Client: The target is a DUF6283 family protein from Deinococcus.

Target sequence: MQEILPLRNNDDIRALFSLKRPCKDCPFRRDVESYLHPAWAERMVRELDEGTPFFCHKRSTEPGYHVTDRRVRYCAGHQLWALAQDRLPQPNVLALALGLWSHEQLDAGSVPVIESAQELIEHHGGAL

Starting binder sequence: QEYLIILLVRAGPEDQEKYVREIYRANGKDPSDEEVRKFSRAVQKLKESGYSEKSKIEYVEMFLNVIINN

Predicted structure:
């Protein structure tokens, strides 16, 4: 797991959860053609089930990006994917319990989101 | 203090609030019963989520300043 920078205050929480809808090239979008290695989804399902954080890929490729950069934001597509399965990623569990985040912050209807582990694997060309 | 978080994540239900209080006190705070119950409830939700013990400890540690100063 990547090292996670300690949060200083509520503003850091709000920034981490600031993305409301999946980005243009989000791998969790049903309407985005797969551009990733076919084994990606199988590996990612395992890592996310273990609690690995999933940050917005657009932000993760910017110059100067790394785990100590407070510009990182949690992926909205991942969050919606988890919610479709009646789950919350670990940071959402904590933020919800603290009253600093709610499901309503996500724009669930803005784009079609993959809704299961099997669908994610199939979408990216994994095992049939 | 990191050790206290490990103990909290590993604690059974009967000891969870004890370790929450110890964490507050280690940070110079005197928590209300409601604050203790809220933090304990959040940890209980993490324990129910099925993620690894290591990741639970890391996320509690990441959020700690926000939790105890809220």
């Amino acid at each position: 797991m990547q090292e996670i920078l300690p949060l200083r205050n509520n503003d850091d929480i709000r920034a981490l959860f600031s993305l409301k809808r999946p980005c243009k090239d989000c791998p969790f979008r049903r309407d985005v053609e797969s551009y990733l290695h076919p084994a990606w989804a199988e590996r990612m399902v395992r890592e996310l089930d273990e609690g690995t954080p999933f940050f917005c890929h657009k932000r993760s490729t910017e110059p100067g990006y790394h785990v100590t950069d407070r510009r990182v934001r949690y992926c909205a597509g991942h969050q919606l994917w988890a919610l479709a399965q009646d789950r919350l990623p670990q940071p959402n569990v904590l933020a919800l319990a603290l009253g600093l985040w709610s499901h309503e912050q996500l724009d669930a209807g803005s784009v079609p989101v993959i809704e299961s582990a099997q669908e994610l694997i199939e979408h990216h060309g994994g095992a049939l | 203090q990191e050790y206290l978080i490990i103990l909290l994540v590993r604690a059974g239900p009967e000891d969870q609030e004890k370790y929450v209080r110890e964490i507050y006190r280690a940070n110079g705070k005197d928590p209300s019963d409601e604050e203790v119950r809220k933090f304990s409830r959040a940890v209980q939700k993490l324990k129910e989520s099925g993620y690894s013990e290591k990741s639970k400890i890391e996320y509690v540690e990441m959020f700690l300043n926000v939790i105890i100063n809220n």

Consultant: All structures and binding changes here are computed predictions for each variant, not measurements.

Client: What does the replacement F63S do in the binder's fourth helix?

Consultant: It is predicted to destabilize the complex severely. The binder's Phe63 rests against the target's Leu7, Ile13, Pro91, Leu94 and Ala95. Small, polar serine probably leaves that hydrophobic pocket unfilled, and the variant has no reliable placement.

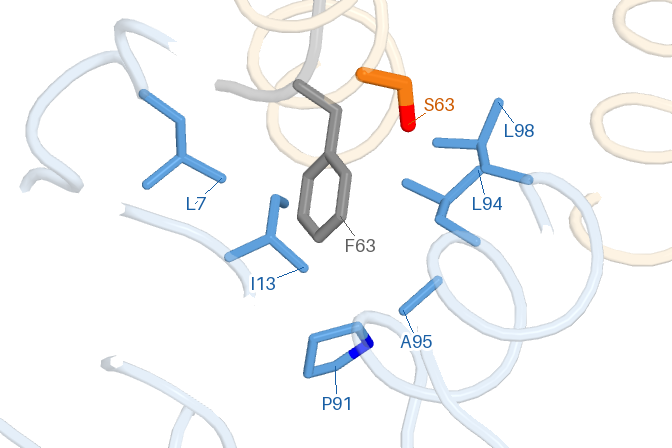
F63S, laid onto the earlier design's pose near the target's Leu7, Ile13 and Leu94, with the old side chain gray, the new one orange and target residues blue. The close-ups each come from a single predicted structure, whose polar contacts are dashed; the text follows the consensus of the predictions, so the two can differ.

Client: And F63V, which keeps the position nonpolar?

Consultant: This too is predicted to impair binding greatly, leaving the docking uncertain. Valine is short and branches near the backbone, so it probably cannot reach as far as the ring.

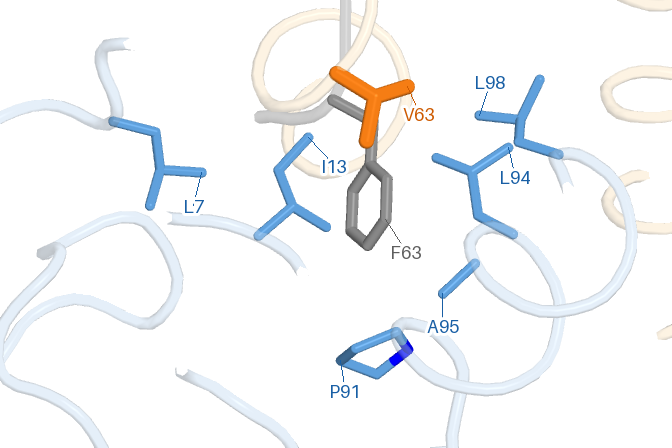
F63V with the target's Ile13, Pro91 and Leu94.

Client: What about K45H with Y59F?

Consultant: Affinity is expected to fall sharply. The binder's Lys45, in the third helix, only grazes the target's Val93. Its Tyr59, in the fourth, lies against the target's Ile4, Gln90 and Pro91 and hydrogen-bonds to the backbone of the target's Gly51. Phenylalanine lacks tyrosine's hydroxyl, but with two replacements and no dependable structure, the cause stays open.

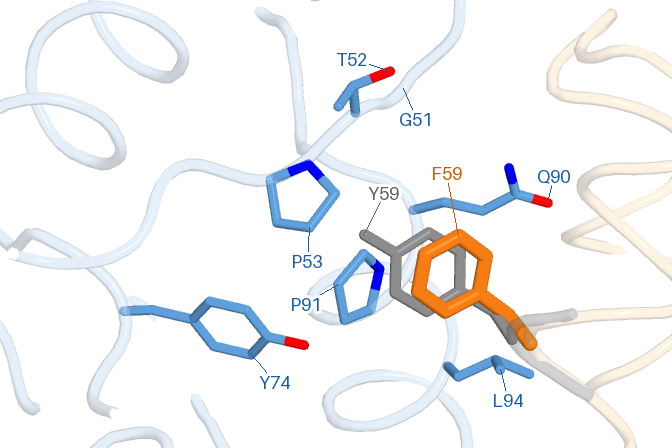
Y59F with the target's Gly51, Gln90 and Pro91.

Client: How does V66L fare?

Consultant: It is predicted to destabilize the complex greatly. The binder's Val66, late in the fourth helix, nestles against the target's Leu7, Asn9 and Ile13. Longer leucine may crowd that spot, though no trustworthy pose emerges to show it.

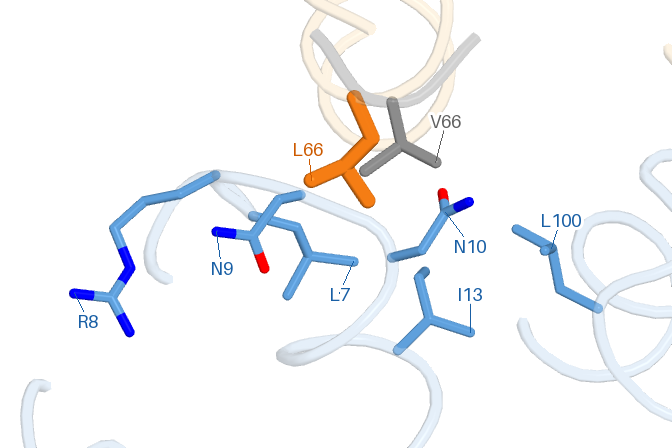
V66L, laid onto the earlier design's pose near the target's Leu7, Asn9 and Ile13.

Client: What happens with G50A and S55A?

Consultant: Together they are predicted to impair binding severely, and the binder finds no clear position. Its Gly50, in the loop before the fourth helix, hardly reaches the target's Asp49, while its Ser55 hydrogen-bonds to the target's Gln90 and Glu50 backbone. Alanine removes the serine hydroxyl and restricts the loop's bending; either could matter.

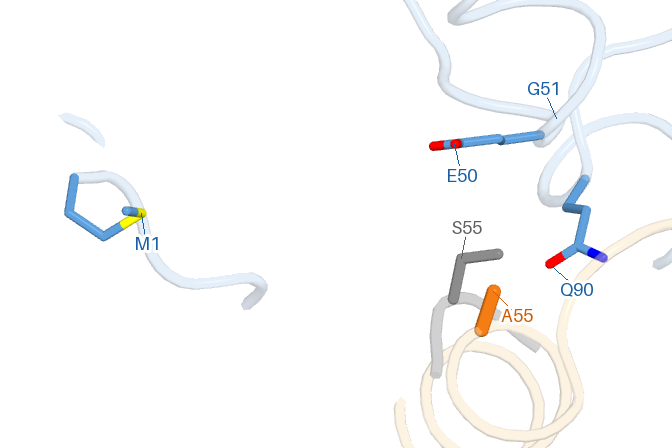
S55A with the target's Glu50, Gly51 and Gln90.

Client: What does F63M give?

Consultant: It is expected to reduce affinity greatly, again without a settled arrangement. Methionine is long and hydrophobic, so the pocket between the target's Ile13 and Leu94 seems to need a ring's flat, rigid shape as well.

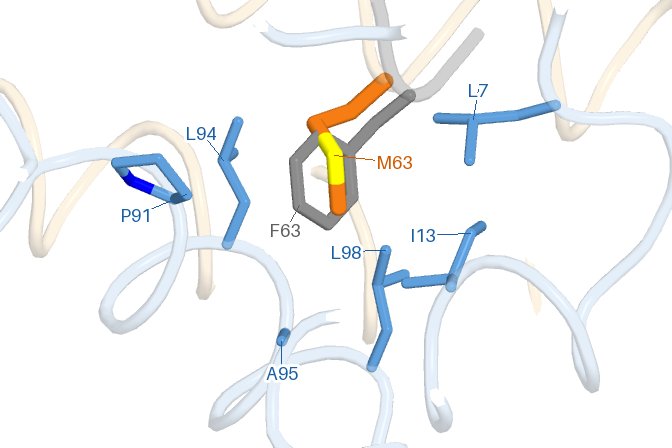
F63M with the target's Leu7, Ile13 and Leu94.

Client: And F63Y?

Consultant: It is predicted to impair binding, though less severely. Tyrosine keeps most of the ring's contacts, reaches the target's Leu98 and hydrogen-bonds to its Pro91 backbone. Elsewhere contacts shift, with the binder's Ser55 losing its bond to the target's Glu50. Fitting a hydroxyl into this nonpolar pocket may cost more than the new bond repays. The starting binder remains the best design so far.

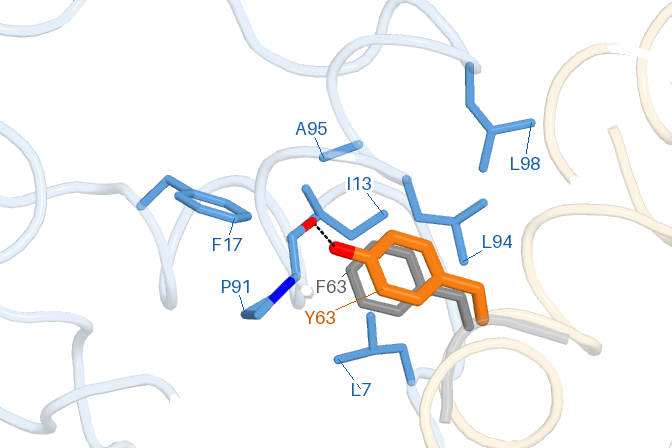
F63Y with the target's Ile13, Pro91 and Leu98.

Client: What about Y51G, in the binder's loop?

Consultant: This replacement is predicted to stabilize the complex greatly. The binder's Tyr51 lies across the target's Asp49, Glu50, Gly51, Pro89 and Gln90 and hydrogen-bonds to its Leu88 backbone. Glycine trades all that for a backbone-to-backbone bond with the target's Asp49. The binder's Gly50 backbone now bonds to the target's Gln90, while the binder's Ala42 and Lys45 meet the target's Leu98 and Ala97, respectively. Removing the bulk probably lets the loop and third helix seat better. This becomes the best design so far.

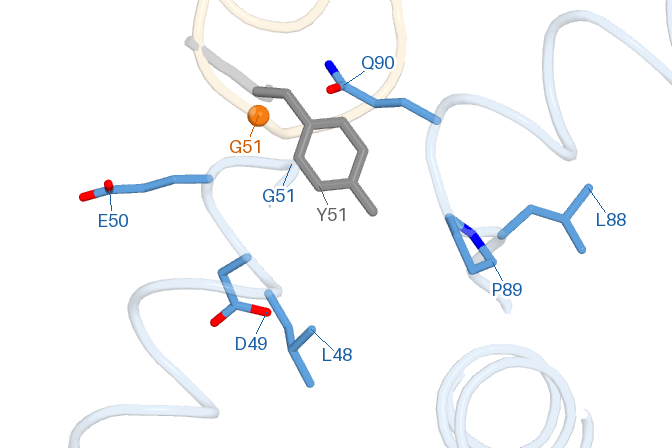
Y51G with the target's Asp49, Glu50, Pro89 and Gln90.

Client: Building on that, what does G51R do?

Consultant: Binding is predicted to suffer. Arginine keeps the backbone bond to the target's Asp49 and also leans on that residue, but the binder's Ser52 and Ser55 each lose a hydrogen bond to the target's Glu50 backbone. A long side chain apparently disturbs the loop's fit, even beside an opposite charge. Glycine stays.

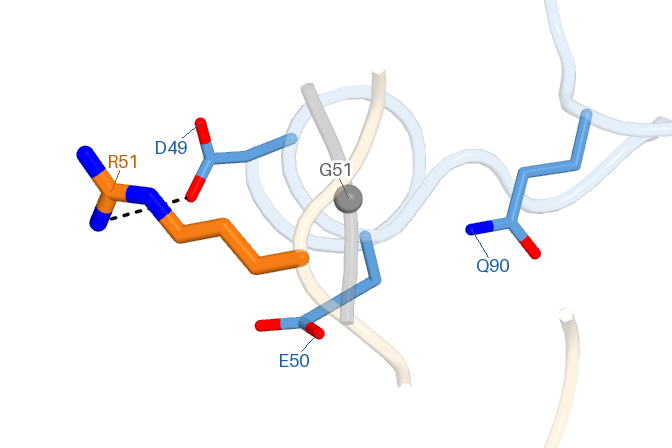
G51R with the target's Asp49, Glu50 and Gln90.

Client: How about S49F with Y59Q?

Consultant: Affinity is expected to stay about the same. In the binder's loop, Phe49 reaches the target's Arg87, Leu88 and Val93, where serine made little contact. The binder's Gln59 touches the target's Pro53 and Pro91 but lacks tyrosine's bond to the target's Gly51, and nearby bonds to the target's Glu50 and Gln90 disappear. New packing may offset lost hydrogen bonds. Neither replacement is kept.

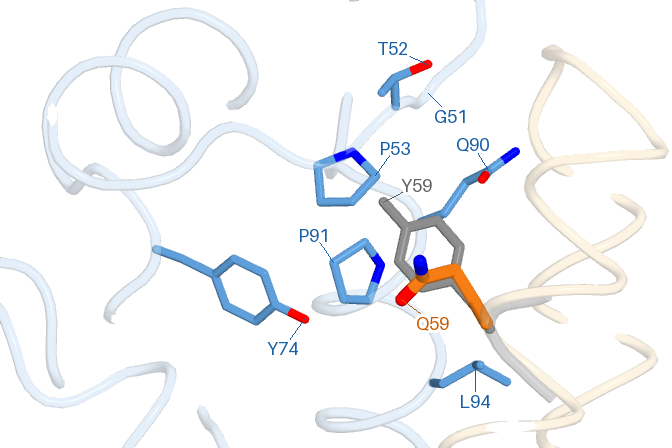
Y59Q with the target's Gly51, Pro53 and Pro91.

Client: And K38R with Y59R?

Consultant: The complex is predicted to be about as stable as the best design so far, which stands. The binder's Lys38, in the third helix, touches the target's Leu98 and bonds to its backbone, whereas arginine only brushes it. The binder's Arg59 lies along the target's Pro53, Gln90 and Pro91, hydrogen-bonding to Gln90 instead of the target's Gly51. A long polar side chain seems workable there, at least in this pairing.

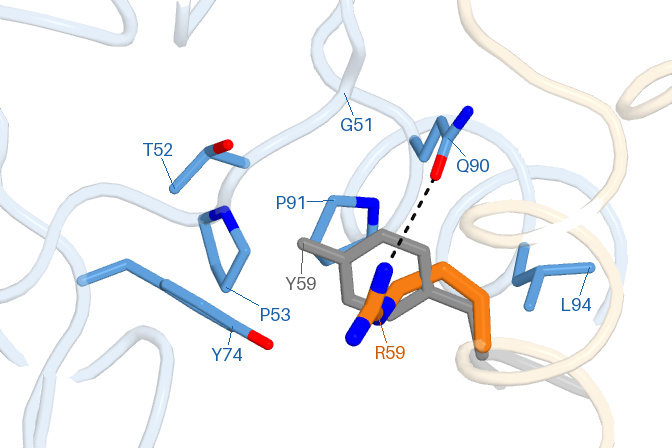
Y59R with the target's Pro53, Gln90 and Pro91.

Client: What comes of L46I with G51Q?

Consultant: The pair is predicted to destabilize the complex severely, leaving no credible docking. The binder's Leu46, in the third helix, sits against the target's Gln90 and Leu94. Isoleucine's earlier branching may spoil that fit, or glutamine may crowd the loop near the target's Asp49; this trial cannot separate them.

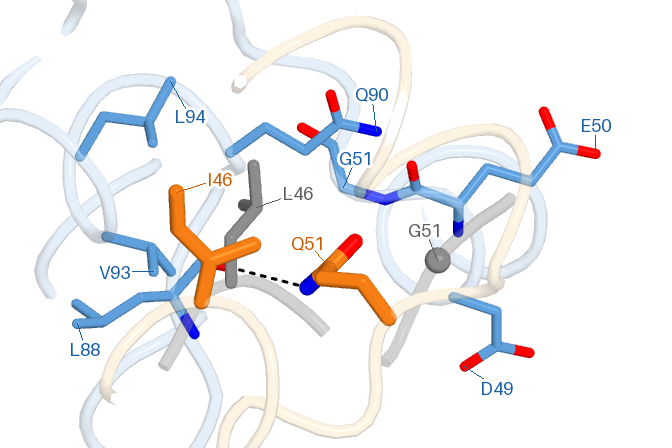
G51Q and L46I with the target's Asp49, Gln90 and Leu94.

Client: And L46D with S49M?

Consultant: They are expected to reduce affinity drastically, and the binder's placement becomes unreliable. Aspartate puts a charge where leucine covered the target's Leu94, a plausible penalty. Methionine replaces a serine that only skims the target's Gln90 and Val93, and its share is unknown.

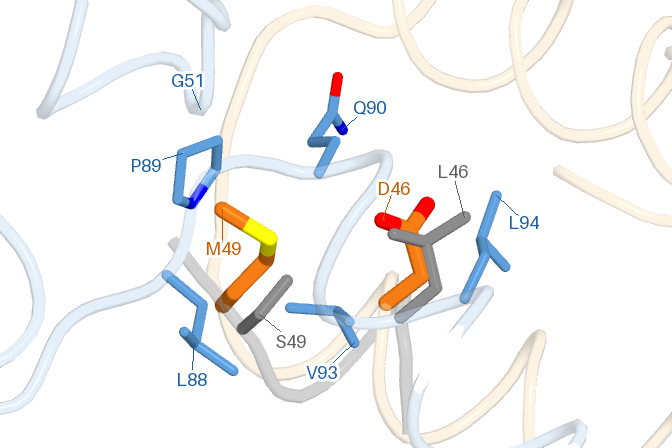
L46D and S49M with the target's Gln90, Val93 and Leu94.

Client: What about L46F alone?

Consultant: It is predicted to impair binding. The ring keeps leucine's contacts with the target's Gln90 and Leu94 and adds its Val93, but the binder's Lys38 lets go of the target's Leu98, and the binder's Met62 leaves the target's Ile4. The extra bulk may nudge the helices out of place.

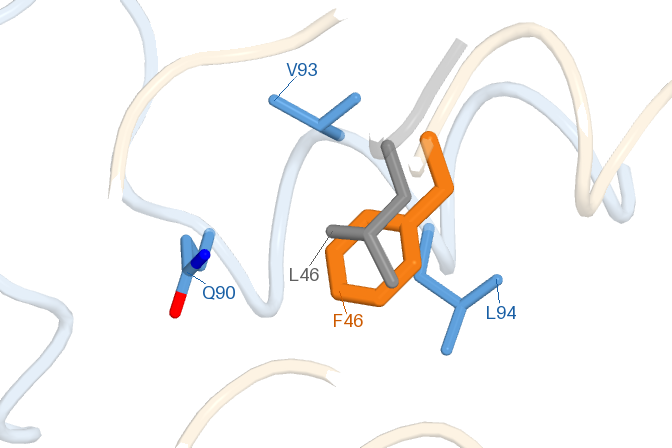
L46F with the target's Gln90, Val93 and Leu94.

Client: What does G50L with F63I do?

Consultant: This combination is predicted to destabilize the complex, and the binder docks differently. Its Ile63 touches only the target's Ala97, outside the ring's pocket. Its Leu50 meets the target's Asp86 and Leu88, giving up glycine's backbone bond to the target's Gln90. Either replacement could drive the shift.

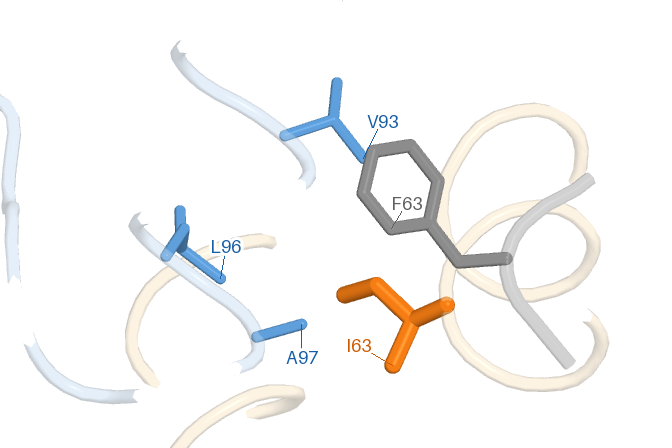
F63I, with the old binder laid onto the new pose, near the target's Val93, Leu96 and Ala97.

Client: And F63D?

Consultant: Affinity is expected to drop steeply, with no convincing pose. In the best design so far, the binder's Phe63 also reaches the target's Phe17. Aspartate would remove the ring's packing and bury a charge among nonpolar side chains, both probably costly.

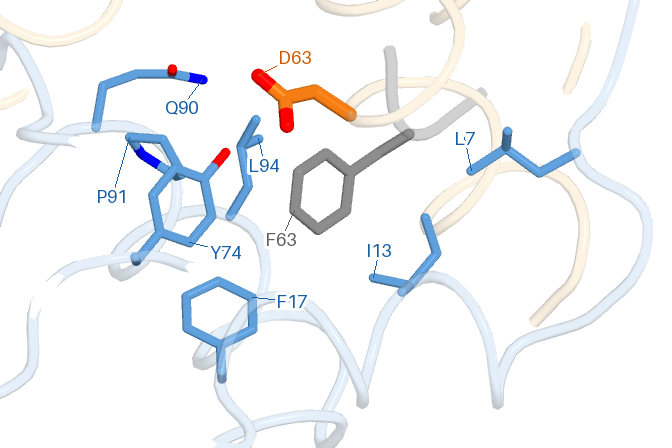
F63D with the target's Ile13, Phe17 and Leu94.

Client: How do K45A and N70Q fare?

Consultant: They are predicted to improve binding. The binder's Ala45 gives up lysine's contact with the target's Ala97 and just grazes its Val93. At the binder's end, Gln70 keeps asparagine's hydrogen bond to the target's Asn10, adds a bond to that residue's backbone and rests on the target's Asn9. The binder's Lys56 and Val60 also gain contact with the target's Gln90 and Leu94, respectively, although its Met62 loses a backbone bond to the target's Leu7. Glutamine's longer reach may help, but neither replacement is tried alone. Both carry forward into the best design so far.

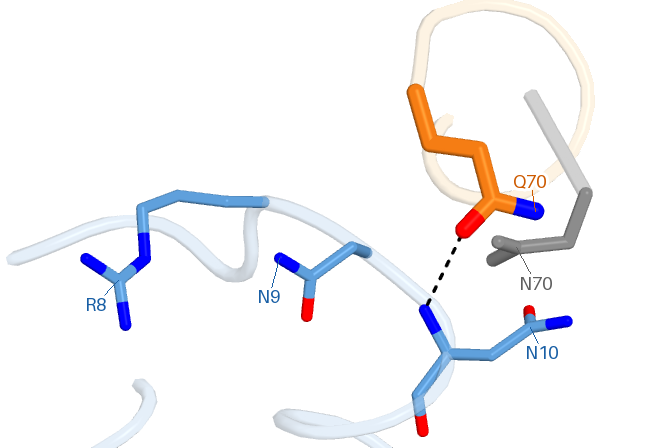
N70Q, with the old binder laid onto the new pose, near the target's Arg8, Asn9 and Asn10.

Client: What about S55G with E58D?

Consultant: They are expected to reduce affinity, so neither is kept. The binder's Gly55 loses serine's hydrogen bonds to the target's Gln90 and Glu50 backbone, and glycine may also loosen the fourth helix. The binder's Glu58 has no persistent partner, and Asp58 scarcely reaches the target's Met1. Losing the serine is the likelier cause, though the trial does not isolate it.

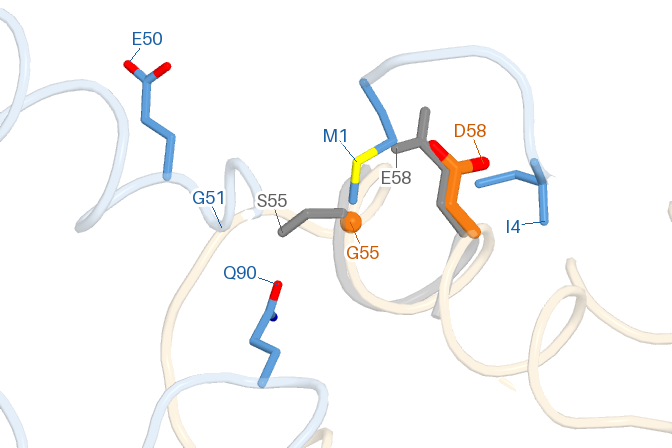
S55G and E58D with the target's Met1, Glu50 and Gln90.

Client: Which design is best overall?

Consultant: The one carrying K45A, Y51G and N70Q. It is predicted to bind far better than the starting design, with a confidently modelled interface.

Final binder sequence: QEYLIILLVRAGPEDQEKYVREIYRANGKDPSDEEVRKFSRAVQALKESGGSEKSKIEYVEMFLNVIINQ

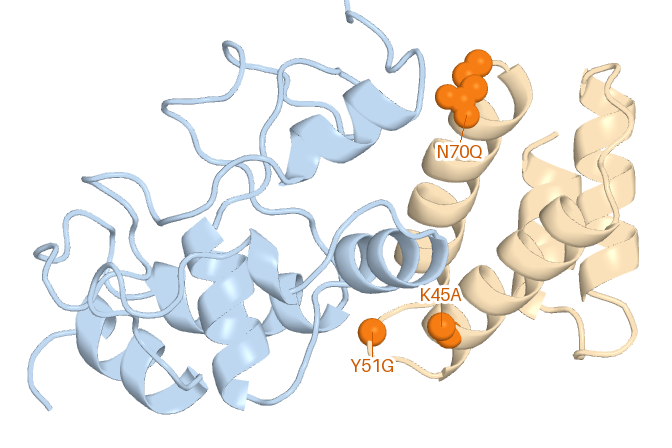
The whole final complex, with the target pale blue, the binder pale orange and side chains that differ from the start as orange spheres.

Client: What does this target want from a binder?

Consultant: The predictions favor phenylalanine at binder position 63, filling the pocket around the target's Ile13, Phe17, Pro91, Leu94 and Ala95; smaller, flexible, polar and charged substitutes all fare worse. Around it, they favor closely sized hydrophobic residues: valine at binder position 66 against the target's Leu7 and Ile13, and leucine at binder position 46 against its Leu94. Enlarging either is unfavorable.

By the target's Asp49, Glu50 and Gln90, they favor a compact loop that hydrogen-bonds through its backbone, with glycine at binder position 51 rather than a bulky residue. The binder's Gly50 and Ser55 also look worth keeping, although they are changed only in pairs. Binder position 59 accepts tyrosine or, in the pairings tried, glutamine or arginine, all able to hydrogen-bond. Finally, the predictions favor glutamine at binder position 70, reaching the target's Asn9 and Asn10, together with alanine at binder position 45.